Nanobody variants against an MmcQ/YjbR family DNA-binding protein

Target, an MmcQ/YjbR family DNA-binding protein: MDRKELEEFIQTAYETEPDRPWAKYPDYLVFRHRKNKKWFALLMNVPANKLGLQGEEGLDIVNLKCDPVLVSSLCREPGFFPAYHMSKTKWISVALDGTVPEDQIRMLLDMSFEATREKNRH

Starting nanobody, numbered sequentially along the chain: QVQLVESGGGMVQPGGSLRLSCAASGFEDPYVFEAWVRRAPGKGPEWVSTINVRTGRTYYADSVKGRFTISRDNAKNTLYLQMNSLKPEDTALYYCARFAYVVDSGSYEAEWYWGQGTQVTVSS

This is the structural model for those sequences.
Amino acid sequence: MDRKELEEFIQTAYETEPDRPWAKYPDYLVFRHRKNKKWFALLMNVPANKLGLQGEEGLDIVNLKCDPVLVSSLCREPGFFPAYHMSKTKWISVALDGTVPEDQIRMLLDMSFEATREKNRH
Amino acid sequence: QVQLVESGGGMVQPGGSLRLSCAASGFEDPYVFEAWVRRAPGKGPEWVSTINVRTGRTYYADSVKGRFTISRDNAKNTLYLQMNSLKPEDTALYYCARFAYVVDSGSYEAEWYWGQGTQVTVSS
């Protein structure tokens, strides 16, 4: 799954549009819940060496909120990294270059969405 | 109190099969995910499989895909992991987990809750 496919999937599946909260980084996108405004997905393009890979070529990633046990497990696999820019114990960075199976990206996205939504108080 | 209890672990020869069970109790509200995670001696946790209980979608780590099947019996409130073609590298303590809302937690967000684990040993 590449970044364009993921953007379209998120907009369709969760019926939301992205924000661009940083004028200096216009290609950084945030998806957030309509009600509570919490972030559940952050799309970036980062130099590979900032993720512990070789080279300076940009890599599309998505940051997703993730349980610390799952972060510890998944970051030993190709295409998963401790979160760039965010809490490394509560978020995970996922490569959007085809390394990670689409089903796993969709699972983690759905988990992040549910972890950040407001519970019904009634 | 919320509780997850795993069972069905044991010793088995390579190529054998086991079926793990996870009985859940004390959860009143809807839950979204259940998962199996394993921990080999001296190693960190390894995600094995997840089921979205609302949609029935299943997900597997590449190391177990084709050999393991996650399933659920809603009537018994029980999660299963059918493990076939077991290998020595599958030896681990297997934990079940549930992503659920808990009424008496004081939280309005869903949380992961973990069992205590059941041991699986694959050896000649």

Every structure and effect on binding described here is a computed prediction, plausible but never measured.

1. The V32→P mutation seemed to do nothing for predicted binding. V32, in the binder's CDR1, had rested against E114 on a target helix, and proline only grazed that residue. Elsewhere, binder E109 gained a salt bridge to target K65. The loss and the gain may have balanced, and the starting design remained the current lead.

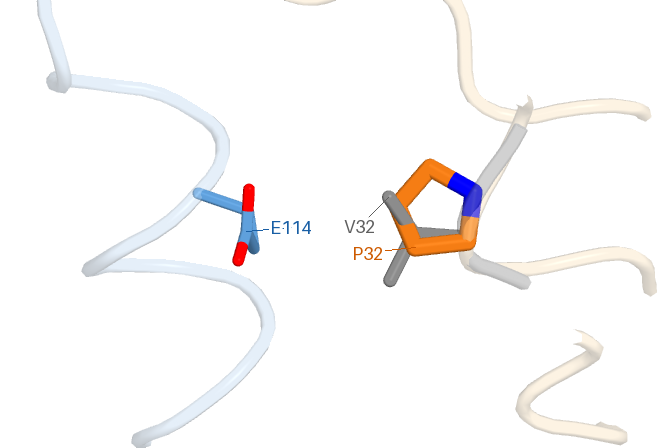
V32→P beside target E114, with the old side chain in gray, the new one in orange and the target in blue. Throughout, dashed lines are the polar contacts of just the one model drawn; only those that persist from model to model count as bonds in the text.

2. F33→I/N52→Y appeared to impair modelled binding. F33 in CDR1 had lain across target D110, M111 and E114, while N52 in CDR2 had hydrogen-bonded to D110. The variant could not be placed reliably on the target. Either losing the flat ring or replacing a small amide with a bulky tyrosine could have been responsible, and neither mutation was kept.

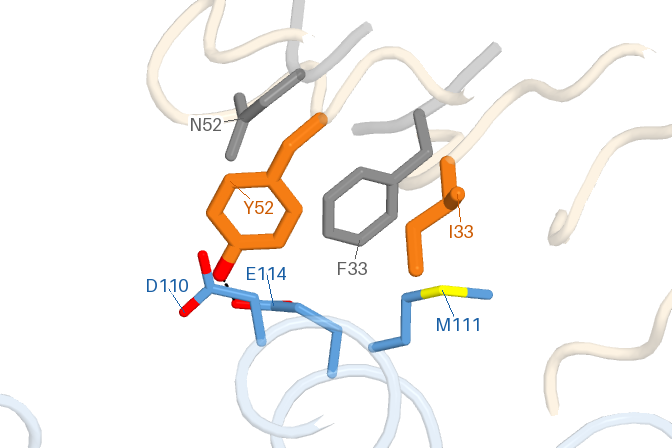
F33→I/N52→Y with target D110, M111 and E114.

3. The V103→D variant and the current lead were predicted to bind about equally. This CDR3 valine had made no consistent contact, whereas aspartate formed a salt bridge with target R121, and binder P30 also met target H122. Exposed charge pairs near a chain end often add little, because water competes for both partners, which may explain the result. The lead did not change.

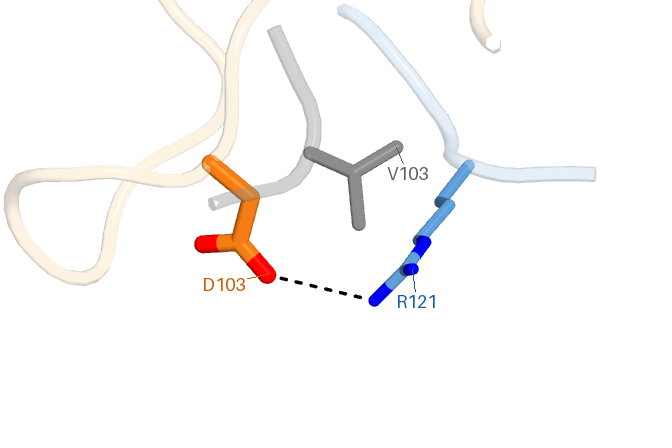
V103→D near target R121, with the old binder superimposed on the new pose.

4. Y59→G/E109→D versus the current lead: the predicted advantage went to the lead. Y59 in CDR2 had packed against target D103 and M107, while E109 in CDR3 had only brushed target K38. No dependable pose emerged for the variant. Removing the tyrosine side chain looked more costly than shortening a peripheral acid, but this round alone could not separate the two.

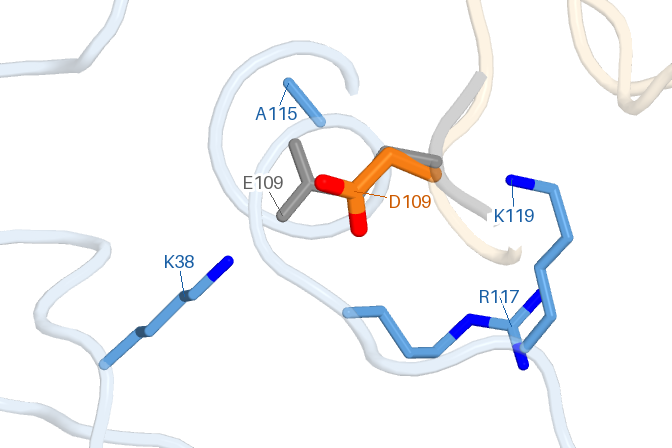
The E109→D mutation with target K38, A115, R117 and K119.

5. With the current lead as the baseline, Y59→N lowered predicted affinity, and the binder's placement became uncertain. Asparagine retained a polar group but probably lacked the reach and broad surface with which tyrosine had covered target D103 and M107.

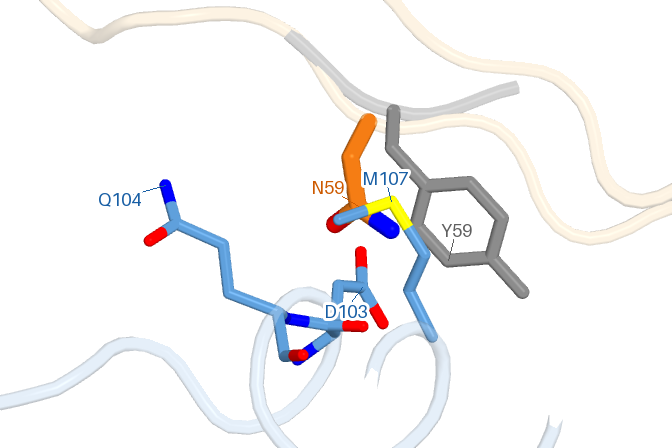
Y59→N with target D103, Q104 and M107, the variant overlaid on the earlier design's pose.

6. The F33→W/R54→K change seemed to hurt computed binding. Binder F33 had covered target D110, M111 and E114, and R54 in CDR2 had formed a salt bridge with E114. Although the mutations preserved aromatic character and positive charge, they left no trustworthy pose. Tryptophan may have been too large, or lysine a poor substitute for arginine's forked, hydrogen-bonding tip.

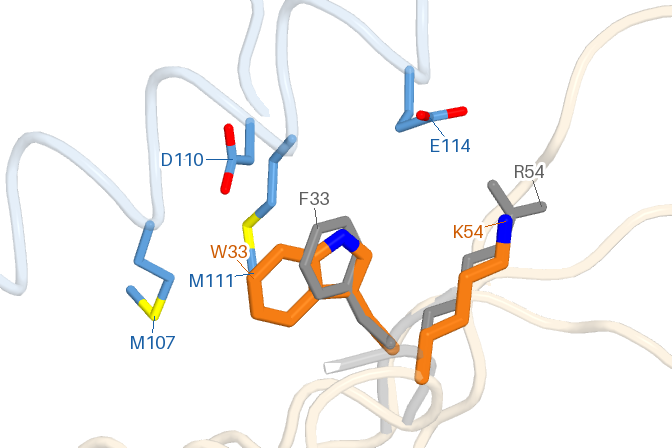
F33→W/R54→K with target M107, D110, M111 and E114.

7. F33→N appeared to weaken predicted binding. Position 33 changed alone here, and that was enough to leave the complex without a well-defined arrangement. A small polar amide presumably could not replace a ring lying against target M111 and the carbon portions of D110 and E114.

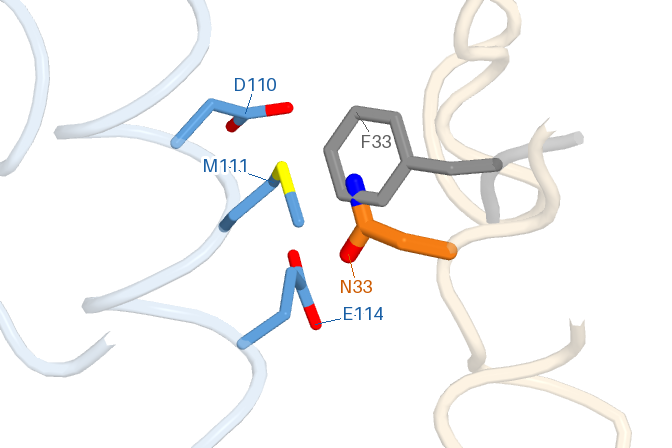
F33→N with target D110, M111 and E114.

8. Set against the current lead, the Y59→G variant was expected to bind more weakly. It too lacked a reliable pose, so this mutation did harm without the E109→D that had accompanied it in round 4. Both glycine and asparagine had now fallen short, suggesting that the tyrosine's packing against target D103 and M107 helped anchor the binder.

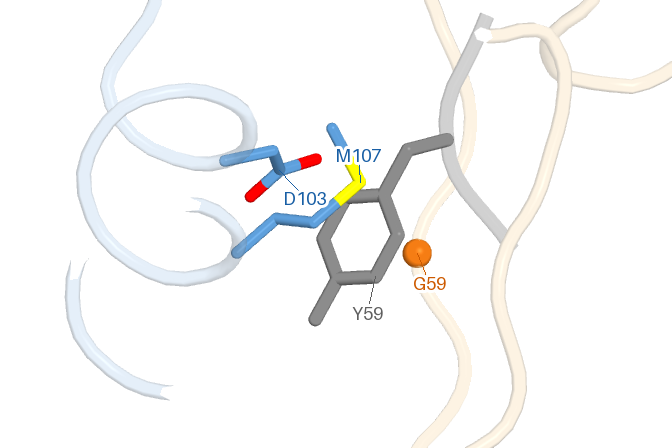
Y59→G with target D103 and M107.

9. Y31→G versus the current lead: the predicted advantage went to the variant, which became the new lead. Neither residue at this CDR1 position touched the target consistently, so direct contacts did not explain the gain. A close approach between two negative charges, binder E46 and target E77, disappeared elsewhere. Glycine may have let the loop settle more comfortably, but the cause remained uncertain.

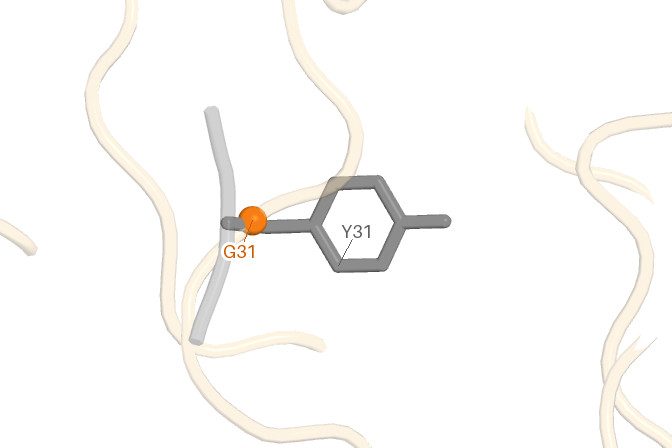
Y31→G, with no target residue near enough to be drawn.

10. Relative to the current lead, now carrying G31, T50→F reduced modelled affinity and was dropped. T50 in CDR2 had touched both M107 and M111 of the target, whereas phenylalanine kept only M111. Methionines usually welcome hydrophobic neighbours, but the space between these helical turns apparently suited a compact side chain better than a rigid ring.

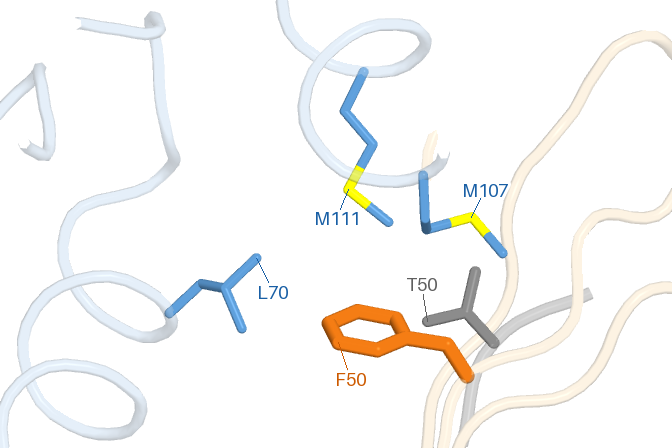
T50→F with target L70, M107 and M111.

11. The F99→M mutation seemed to help predicted binding, and it joined G31 in the current lead. Methionine in CDR3 lay against target E114 and A115, just as phenylalanine had. The new contacts arose elsewhere: binder P45 with target S73, binder W47 with target L74, and binder E109 with target K38. A slimmer, more flexible side chain may have allowed the whole nanobody to sit closer.

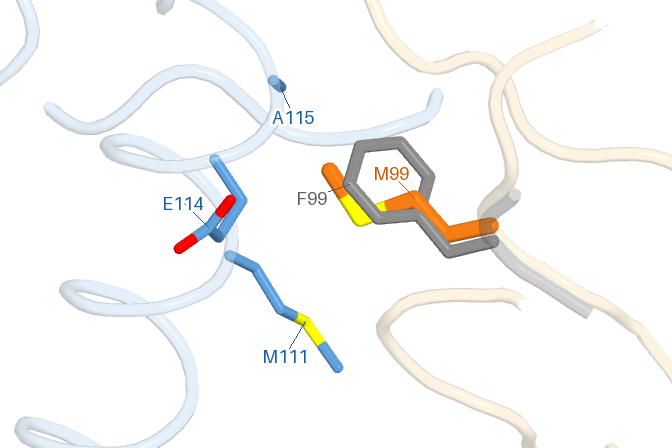
F99→M with target M111, E114 and A115.

12. F33→R appeared to impair modelled binding severely. In the current lead, the ring had rested on target D110 and M111, and with arginine no convincing pose remained. A positive charge might look attractive beside target D110 and E114, but any such attraction apparently failed to make up for the lost nonpolar packing.

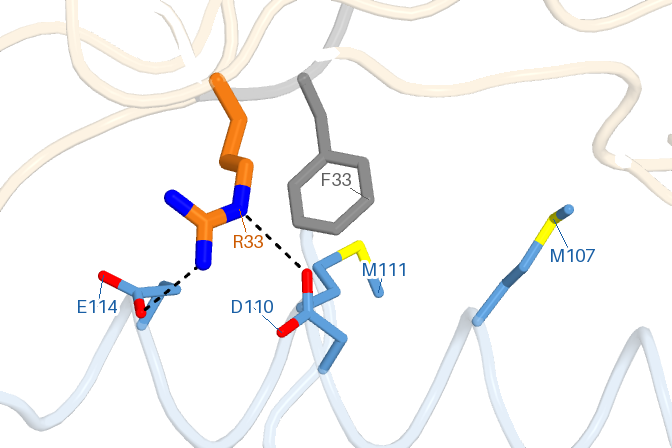
F33→R with target M107, D110, M111 and E114.

13. Compared with the current lead, the V32→P/V103→D variant was predicted to bind more tightly, and both mutations were carried forward. Proline maintained valine's contact with target E114, while the new CDR3 aspartate, like the valine before it, had no regular partner. Elsewhere, binder K65 gained a salt bridge to the target's own D103, and binder Y101 hydrogen-bonded to target E114. Binder Y108 exchanged a backbone hydrogen bond with target K119 for packing against it, while binder M99 and E109 lost their packing against target E114 and K38, respectively. Each mutation had been neutral alone in the starting design, so the benefit could have come from their pairing or from the new background of G31 and M99, perhaps through altered loop shapes.

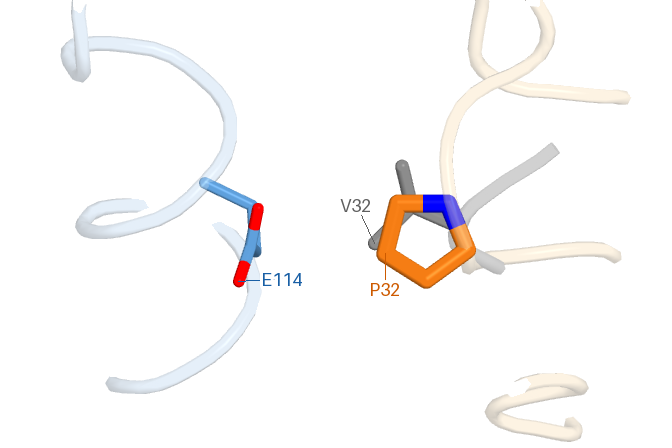
The V32→P mutation with target E114.

14. F33→S versus the current lead: the lead held a large predicted advantage. Serine scarcely reached target D110, M111 and E114, all of which the ring had covered. Framework residue W47 also lost its backbone hydrogen bond to target S73 and its contact with L74. Binder N52 gained a hydrogen bond to target E114, and binder Y59 reached target R106 and D110, but these additions did not compensate. The ring therefore seemed to support the fit well beyond its immediate neighbours.

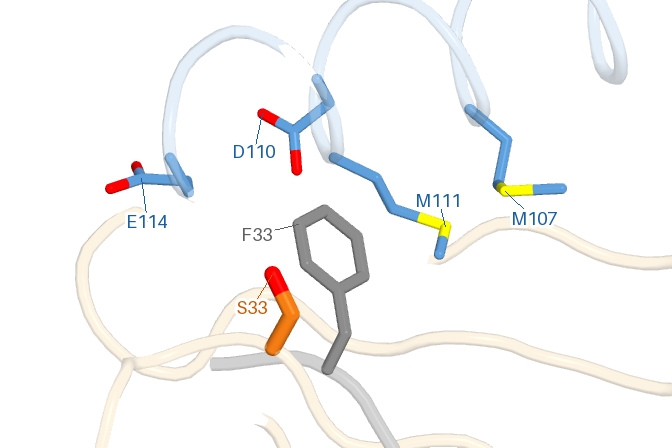
F33→S with target M107, D110, M111 and E114.

15. With the current lead as the baseline, Y101→D lowered expected affinity and was not kept. This CDR3 tyrosine had hydrogen-bonded to both the backbone and the side chain of target E114, whereas aspartate lay against target K119 instead. Binder M99 regained contact with E114, but binder K65 lost its salt bridge to target D103, and binder A110 parted from target A115. Aspartate was probably too short to reproduce the tyrosine's bonds, and its charge was poorly suited to approaching a glutamate.

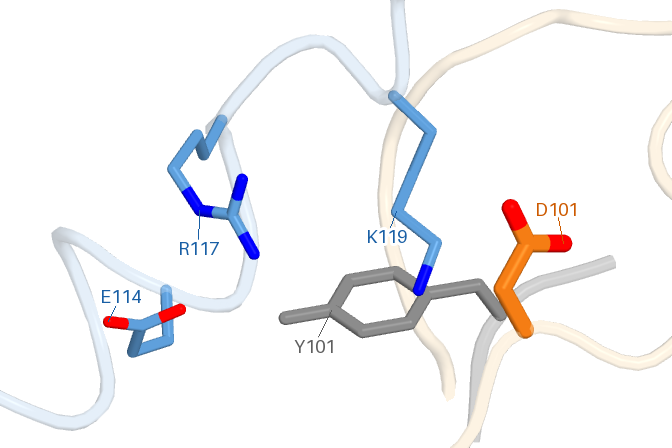
Y101→D with target E114, R117 and K119.

The best design overall was the lead from round 13, Y31→G/V32→P/F99→M/V103→D. Its predicted binding was far better than that of the starting design, and its interface was modelled with confidence.

Final sequence: QVQLVESGGGMVQPGGSLRLSCAASGFEDPGPFEAWVRRAPGKGPEWVSTINVRTGRTYYADSVKGRFTISRDNAKNTLYLQMNSLKPEDTALYYCARMAYVDDSGSYEAEWYWGQGTQVTVSS

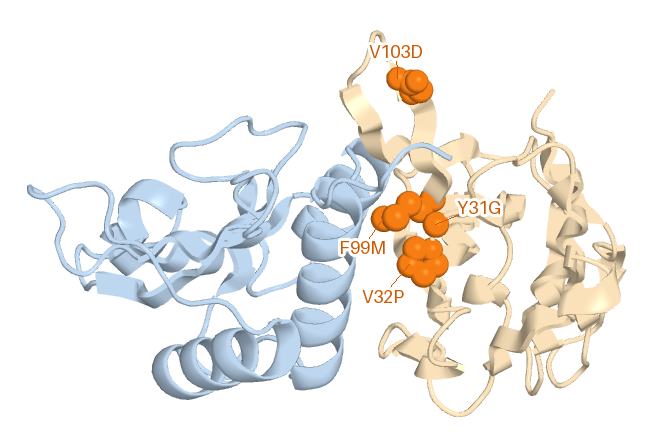
The whole final complex, with the target in pale blue, the binder in pale orange and the side chains that differ from the start as orange spheres.

For this target, the predictions favored a binder that covered the helical face running from target D103 to A115, with nonpolar packing around M107 and M111. The clearest requirements were phenylalanine at binder position 33 and tyrosine at 59, since every variant that replaced either fared worse. Compact threonine was preferred to phenylalanine at 50, and flexible methionine to phenylalanine at 99. The target's flanking acids took polar partners: E114 paired with binder R54 and Y101, and D103 with binder K65. Glycine at binder position 31 and the combination of P32 and D103 were also favored, probably for indirect reasons.

The nanobody's framework supplied another patch, with P45, W47 and W114 against the target helix spanning V69 to L74, and W112 in CDR3 bridged target D67 and M111. These positions were never varied, so their preferences remained untested. The changes to avoid, according to the predictions, were small polar or charged residues at binder position 33, loss of the ring at 59, a bulky ring at 50 and a short acid at 101.